User: Which surface of the target does this binder cover? The target is a bacterial TfoX N-terminal domain-containing protein, and the binder is an 86-residue minibinder.

Target sequence: MPYNAILADQLRPFLLPRKGVTEKSMFGGIAFLINGNMCVGVWKEFLILRMDVVDTPTLLKKPGIRPMDITGKPMRGWLMVEPKGYGNDEELFPLVEQAFGYAAGLPAKSGSGSK

Starting binder: HYRRLTPEEQEQVKKDAFGFGLLLGEDIPETGEARRLEDELSRAFEILEAGEADGDNHKRIAILAREVRDLKRESLEYYDAVMRAQ

Computed backbone of the complex, before any changes:
Amino acid sequence: MPYNAILADQLRPFLLPRKGVTEKSMFGGIAFLINGNMCVGVWKEFLILRMDVVDTPTLLKKPGIRPMDITGKPMRGWLMVEPKGYGNDEELFPLVEQAFGYAAGLPAKSGSGSK
Amino acid sequence: HYRRLTPEEQEQVKKDAFGFGLLLGEDIPETGEARRLEDELSRAFEILEAGEADGDNHKRIAILAREVRDLKRESLEYYDAVMRAQ
Repeated sequence: MPYNAILADQLRPFLLPRKGVTEKSMFGGIAFLINGNMCVGVWKEFLILRMDVVDTPTLLKKPGIRPMDITGKPMRGWLMVEPKGYGNDEELFPLVEQAFGYAAGLPAKSGSGSK
Repeated sequence: HYRRLTPEEQEQVKKDAFGFGLLLGEDIPETGEARRLEDELSRAFEILEAGEADGDNHKRIAILAREVRDLKRESLEYYDAVMRAQ
């Protein structure tokens, strides 16, 4: 399943050394998780970002950023970034850091421990 | 017996499968069967993208994609409810 391998190769050295970060294959892409919570992904040519919902209106004003609606409708807190929105390192890494910071603050995924 | 998937149908399969994988990562109820379903669909689609798909391969993709789509829809409804309850 083709996805932007160059983008993925940029993300790996930036994220994988961090404590609690894992990479998982997904259909048509990959995802990076922090403490079991997805923070960013790569699907086809898109960078996928998980953000605090309150930040998304500001981010949607940036070139190449749009709602993530792969699931059939916009998922609140999720964004897709076209290549023109992440093709500049000065745009890419701040977005990734913001998404990481949000996800790193979420409760770690412990599964069935909570009812 | 089974017709070939159209390019639009193939694109929808990719969207449904990726969306399902995102929702699995959101602590939506996940079983070994859900993981296996995603893996089987991925392998069947690899055959199609390699240009090796026959009618049976198209049938298998259509069946798996329907199951993925149904589970994704249920999982998305759950996710939406959780997000609104925040």

Reply: It covers a patch of strands and loops rich in methionines and aromatic rings, including the target's Met26, Phe27, Met38, Trp43, Met68, Met75 and Trp78, with lysines and arginines nearby. The binder's first helix lies across this patch, the second meets target Phe27, and the third reaches the loop around target Thr71. Every structure and binding verdict here comes from computation, not experiment. Each candidate is compared with the incumbent, the best design so far.

User: What does tyrosine in place of the binder's Glu38 do?

Reply: It makes the design more likely to bind, by the model, and this candidate becomes the incumbent. The glutamate, in the second helix, only grazes target Phe27, whereas tyrosine rests against it. Contact between the rings probably outweighs the loss of a backbone hydrogen bond from binder Glu26 to target Lys109.

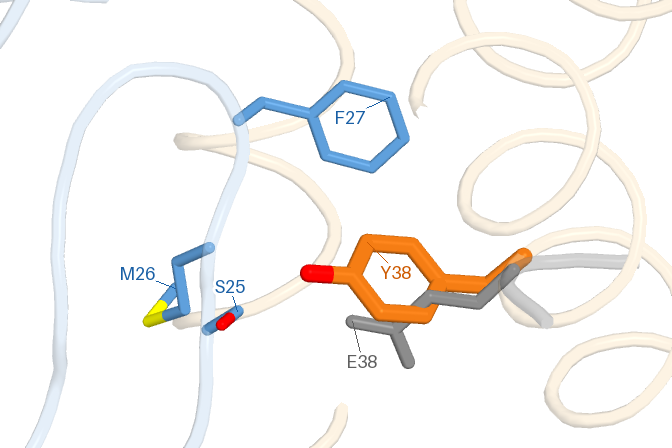
Tyrosine (orange) in place of Glu38 (gray, overlaid on the new pose), with target Ser25, Met26 and Phe27 in blue. Here and below, any dashes link polar atoms that lie close in one sampled model; some don't hold up in repeat predictions, and the text doesn't count them.

User: And glutamine in place of Leu22?

Reply: The model finds this candidate far less likely to bind, so leucine stays. From the first helix, it nestles among the target's Met26, Met38, Met68 and Trp78. With glutamine, no reliable placement emerges, plausibly because a polar amide is costly to bury among such greasy side chains.

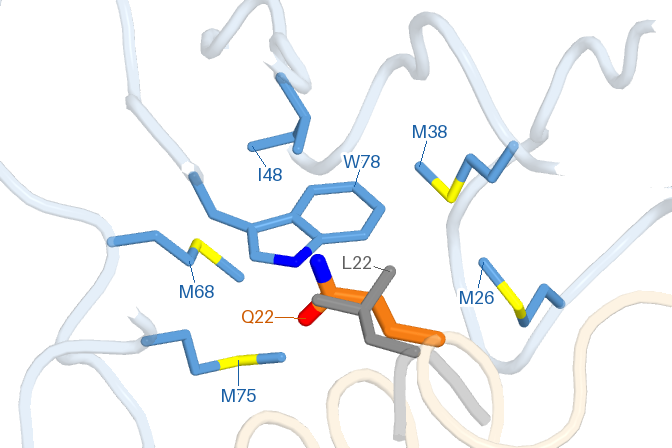
Glutamine in place of Leu22, with target Met26, Met38, Met68 and Trp78.

User: What about isoleucine in place of Glu11, aspartate in place of Gly25 and glutamate in place of Met83?

Reply: Binding becomes much less likely, by the model, and none is kept. In the incumbent, Glu11 forms a salt bridge with target Lys44, the Gly25 backbone hydrogen-bonds to target Lys109, and Met83 leans on target Arg76. Any of these could be disturbed, but the candidate's position is too uncertain to tell which.

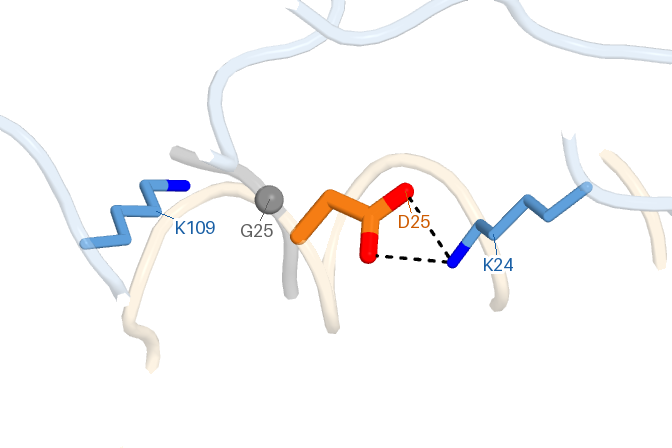
Aspartate in place of Gly25, with target Lys24 and Lys109.

User: How does methionine in place of Gly21 fare?

Reply: It is far less likely to bind, by the model, and the incumbent stands. This first-helix glycine just brushes target Met26, and the methionine version cannot be placed with confidence. A long side chain may crowd a spot where the helix runs close to the target.

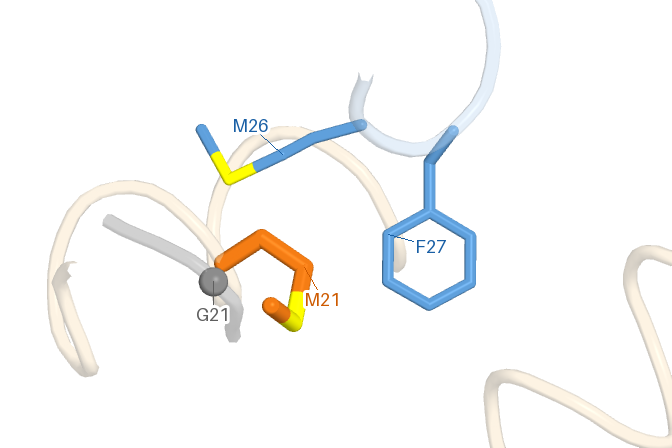
Methionine in place of Gly21, with target Met26 and Phe27.

User: What happens with glutamine in place of Gly25, phenylalanine in place of Leu48 and glutamate in place of Asp80?

Reply: The model rates this candidate more likely to bind, and all three carry forward. Binder Gln25 keeps the backbone bond to target Lys109 and adds a hydrogen bond to target Lys24. Position 48 has no lasting contact either way, and position 80 gives up its salt bridge to target Lys73. The binder also shifts, bringing its Phe20 onto target Thr71 and its Glu26 onto target Met38, while its Lys72 and Leu76 lose contacts. Glutamine's reach may help, but its share cannot be separated.

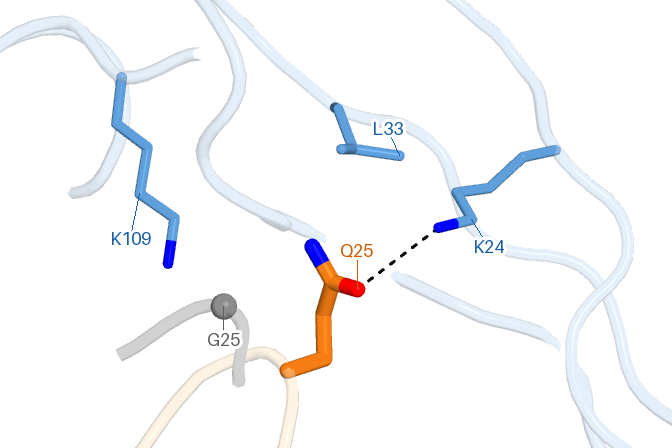
Glutamine in place of Gly25, with target Lys24, Leu33 and Lys109.

User: And phenylalanine in place of Lys14, serine in place of Phe20 and tyrosine in place of Glu26?

Reply: Together they leave the design much less likely to bind, by the model, and are dropped. The incumbent's Glu26 forms salt bridges with target Arg50 and Lys109, which neutral tyrosine cannot reproduce. Serine removes the ring lying on target Thr71, while binder Lys14 only skims target Trp43. Losing the acid is a reasonable suspect, though there is no trustworthy pose to check.

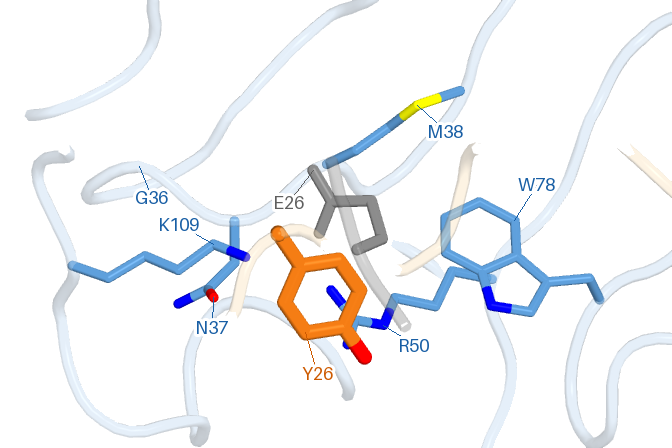
Tyrosine in place of Glu26, overlaid on the earlier pose, with target Met38, Arg50, Trp78 and Lys109.

User: What of arginine in place of Ser42, tyrosine in place of Phe45 and valine in place of Arg69?

Reply: This candidate is less likely to bind, by the model, so the incumbent holds. Both new second-helix residues still meet target Phe27. Valine, however, cannot make arginine's hydrogen bond to the backbone of target Thr71, and binder Leu22 parts from target Met68. Either loss could contribute.

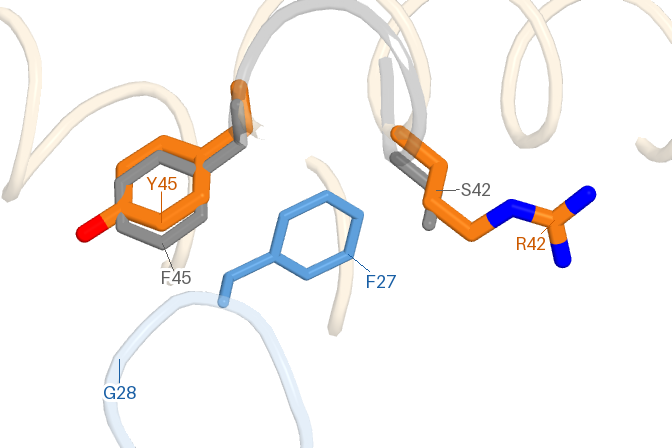
Tyrosine in place of Phe45 and arginine in place of Ser42, with target Phe27 and Gly28.

User: How about lysine in place of Pro7, proline in place of Gly32 and arginine in place of Asp70?

Reply: By the model, the result is more likely to bind, and it becomes the incumbent. None of these positions touches the target steadily, before or after, although binder Gln25 now settles against target Met26. Exchanging prolines and glycines alters backbone flexibility, so the effect may come through the binder's fold; the contacts do not settle it.

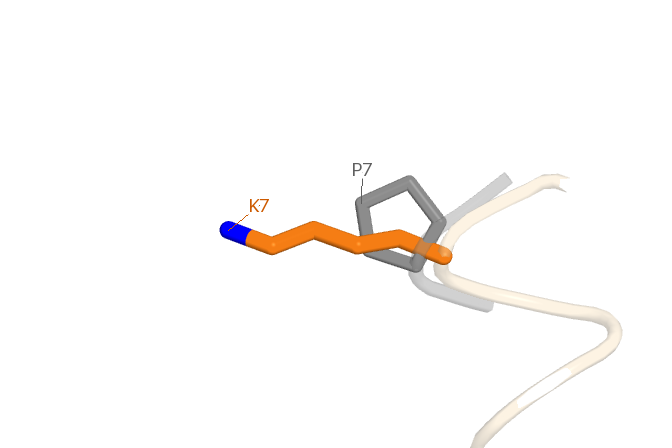
Lysine in place of Pro7, with no target residue close enough to draw.

User: What does leucine in place of Phe20 do?

Reply: It makes binding far less likely, by the model, so phenylalanine remains. The ring lies on target Thr71, whereas leucine meets target Ile70. Binder Lys15 and Phe18 lose their hold on that isoleucine, and binder Asp16 comes near the like-charged target Asp69. Lys15 gains a salt bridge to that target aspartate, apparently too little to repay the disturbed packing.

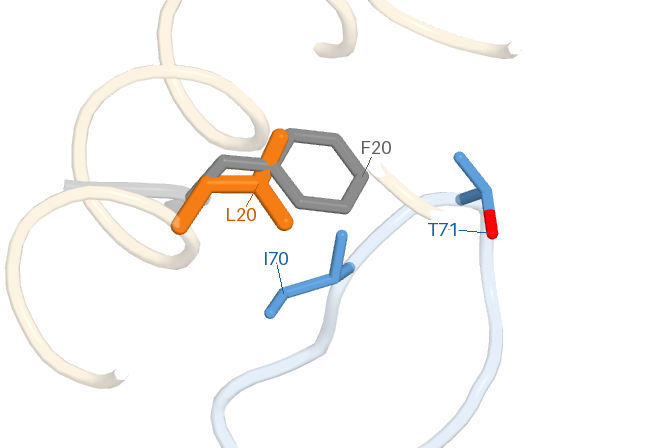
Leucine in place of Phe20, with target Ile70 and Thr71.

User: And tryptophan in place of Tyr2, serine in place of Ala53 and glutamate in place of Lys59?

Reply: The model judges this candidate less likely to bind, and it is set aside. The two loop positions and the third-helix position have no persistent target contact in either version. Binder Gln25 slips off target Met26, but the contacts offer no direct cause.

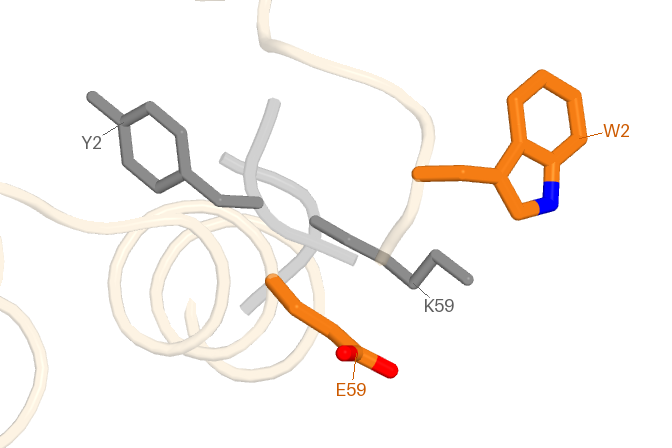
Tryptophan in place of Tyr2 and glutamate in place of Lys59, with the old binder overlaid on the new pose.

User: What about leucine in place of Phe20 together with lysine in place of Glu67 and arginine in place of Glu74?

Reply: This combination is much less likely to bind, by the model, and is not kept. The binder shifts, and leucine again meets target Ile70 while binder Lys15 and Phe18 lose it. The third-helix charge reversals make no steady contact. The recurring pattern suggests that Phe20 helps seat the first helix.

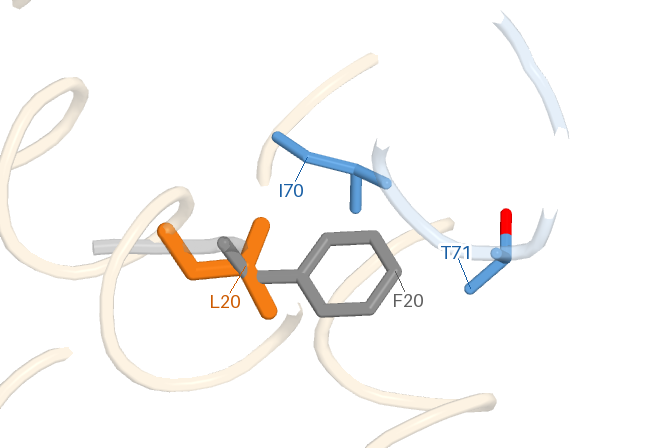
Leucine in place of Phe20, shown with the target's Ile70 and Thr71.

User: How does tryptophan in place of Tyr2 fare alone?

Reply: It is far less likely to bind, by the model, so tyrosine stays. Neither ring engages the target. Elsewhere, binder Leu76 and Glu80 pick up target Lys73, while binder Gln25 loses target Met26 and binder Arg69 loses target Thr71. These indirect changes do not explain why the drop exceeds that of the triple mutation containing it.

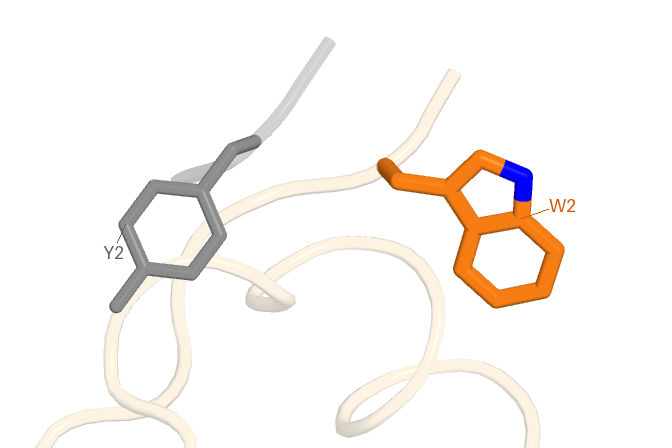
Tryptophan in place of Tyr2, with the old binder overlaid and no target residue in range.

User: And glycine in place of Glu11, phenylalanine in place of Lys15 and phenylalanine in place of Gly21?

Reply: The model makes this candidate much less likely to bind, leaving the incumbent in place. Glycine forfeits the salt bridge to target Lys44, and position 15 keeps target Ile70 but loses target Trp43. The new ring at 21 reaches the target's Met26, Ala31 and Met38, yet the binder shifts and its Phe18 loses target Phe27, Ile48 and Met68. That fits crowding at 21, as with methionine, though the other mutations may share the blame.

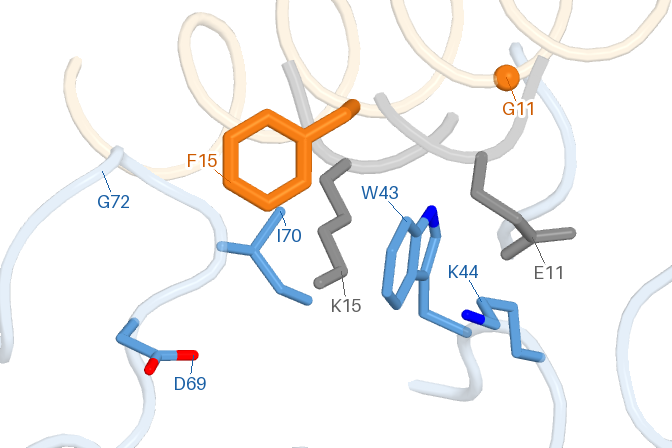
Phenylalanine in place of Lys15 and glycine in place of Glu11, with target Trp43, Lys44 and Ile70.

User: What happens with arginine in place of Gln10?

Reply: The design is about as likely to bind as before, by the model, and the incumbent is retained. Neither side chain at this first-helix position holds on to the target, so the added charge presumably has no partner there.

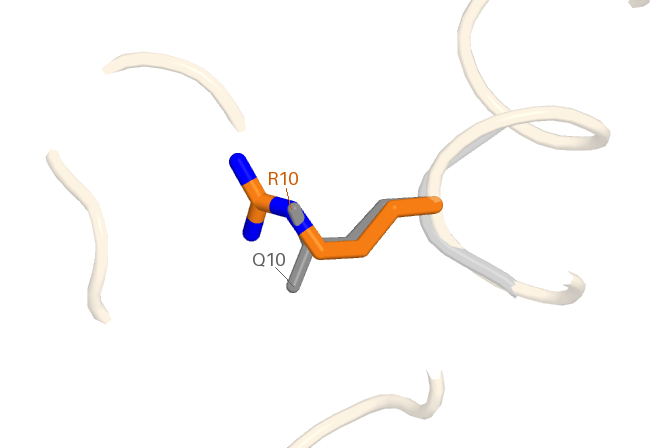
Arginine in place of Gln10, with no target residue near enough to show.

User: And leucine in place of Asp27?

Reply: Binding is far less likely, by the model, and aspartate stays. Neither residue makes a steady target contact, yet binder Phe18 loses target Phe27 and Met68, and binder Phe20 loses target Thr71. New contacts, such as binder Lys72 on that threonine, apparently do not compensate. The aspartate may help position the first helix indirectly.

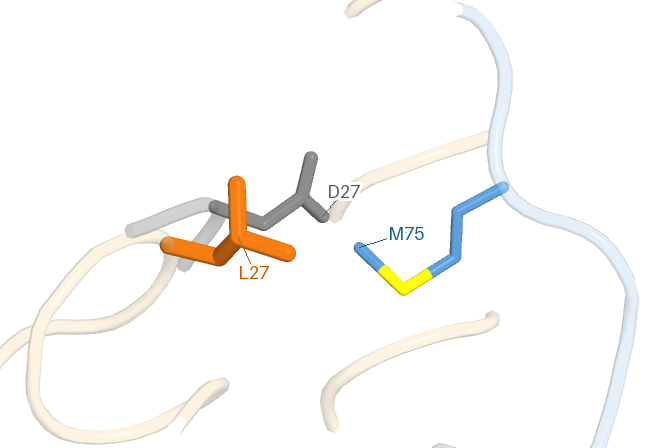
Leucine in place of Asp27, with target Met75.

User: What of arginine in place of Gln10, serine in place of Ala17 and alanine in place of Gln25?

Reply: By the model, this candidate is less likely to bind, and it is passed over. Serine still sits against target Phe27. Alanine at 25 merely brushes target Lys109, giving up glutamine's hydrogen bonds and its packing against target Lys24 and Met26. Since the arginine alone changes little, the cost probably lies at 25 or 17.

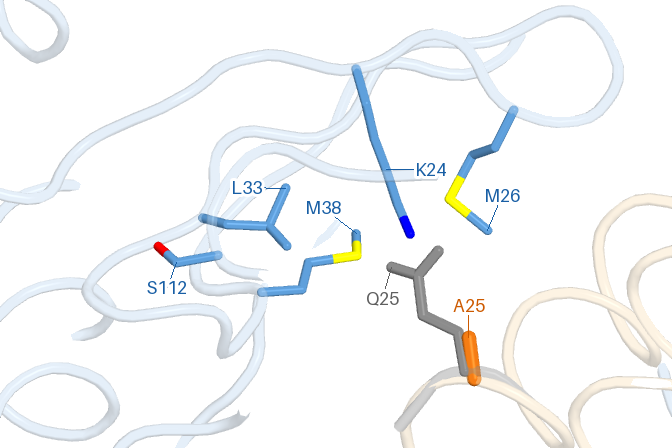
Alanine in place of Gln25, with target Lys24, Met26, Leu33 and Met38.

User: How about leucine in place of Phe18, phenylalanine in place of Leu41 and tyrosine in place of Ser42?

Reply: The model finds the result much less likely to bind, so none carries forward. Binder Phe18 spans the target's Met26, Phe27, Trp43, Ile48, Met68 and Ile70, and of these the smaller leucine misses Met26, Ile48 and Ile70. Both new second-helix rings meet target Phe27, but seemingly cannot make up for an underfilled pocket.

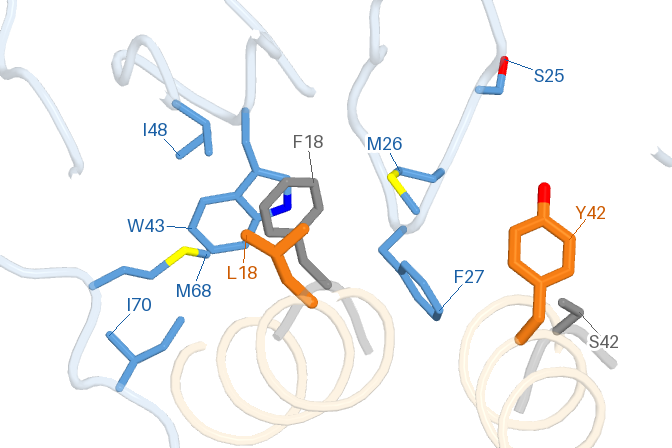
Leucine in place of Phe18 and tyrosine in place of Ser42, with target Met26, Phe27, Trp43, Ile48, Met68 and Ile70.

User: What does serine in place of Ala53 do alone?

Reply: It leaves the design less likely to bind, by the model, and alanine is kept. This loop position has no lasting target contact with either residue. Binder Gln25 loses target Met26, and binder Glu26 loses its hydrogen bond to the backbone of target Met38, but how the serine causes this is unclear.

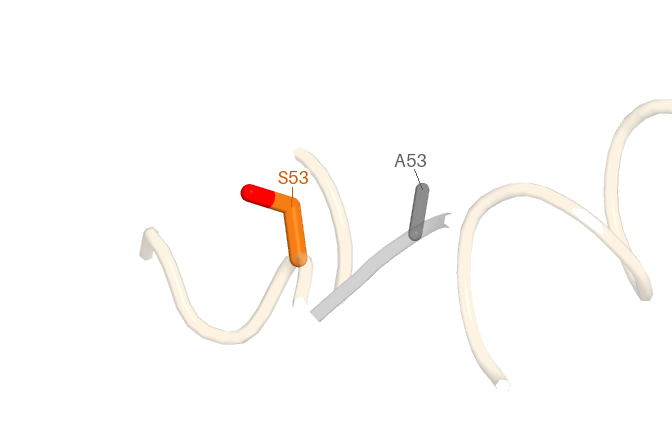
Serine in place of Ala53, with no target residue within drawing range.

User: And phenylalanine in place of Leu23, alanine in place of Glu26 and serine in place of Asp39?

Reply: This candidate is far less likely to bind, by the model, and the incumbent stands. Position 23 still rests on target Met75, and position 39 loses only a glancing touch on target Lys115. Alanine at 26 keeps target Trp78 but loses target Met38 and the salt bridges to target Arg50 and Lys109. The missing acid is again the likeliest cause, though no candidate changes it alone.

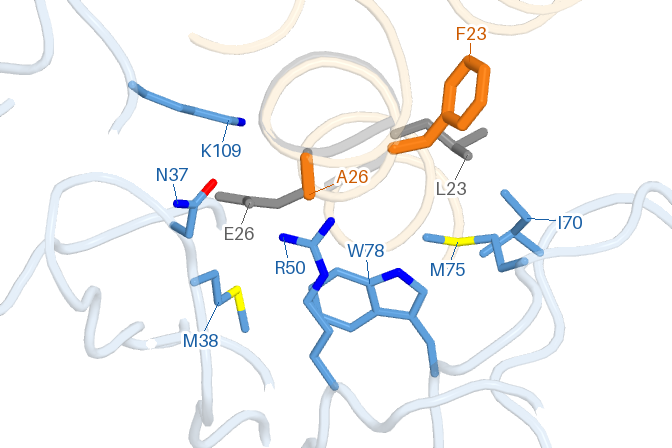
Alanine in place of Glu26 and phenylalanine in place of Leu23, with target Met38, Arg50, Met75, Trp78 and Lys109.

User: Which design comes out best overall?

Reply: The best design is this one: HYRRLTKEEQEQVKKDAFGFGLLLQEDIPETPEARRLYDELSRAFEIFEAGEADGDNHKRIAILAREVRRLKRESLEYYEAVMRAQ

By the model, it is far more likely to bind than the starting binder, and its interface is predicted with confidence. It carries lysine in place of Pro7, glutamine in place of Gly25, proline in place of Gly32, tyrosine in place of Glu38, phenylalanine in place of Leu48, arginine in place of Asp70 and glutamate in place of Asp80.

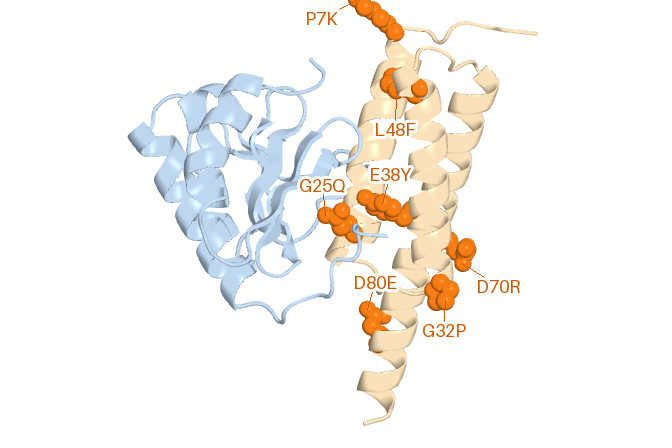
The whole final complex, with the target pale blue, the binder pale orange and the side chains that differ from the start as orange spheres.

User: So what does this target want from a binder?

Reply: The predictions favor a first helix that fills the target's methionine-rich patch, with a large aromatic at 18, a hydrophobic leucine at 22, phenylalanine at 20 and glycine at 21. Around that core they favor polar partners: an acid at 26 for target Arg50 and Lys109, an acid at 11 for target Lys44, glutamine at 25 for target Lys24, and arginine at 69 for the backbone of target Thr71. On the second helix, binder Tyr38, Leu41 and Phe45 gather around target Phe27. Single mutations support the choices at 20, 21, 22 and 38, while the rest are inferred from contacts and combined mutations.

The predictions argue against a polar residue at 22, bulk at 21, smaller side chains at 18 or 20, and loss of the charge at 26. They also favor keeping binder Tyr2, Asp27 and Ala53, where mutations lower the predicted chance of binding even without a steady contact with the target.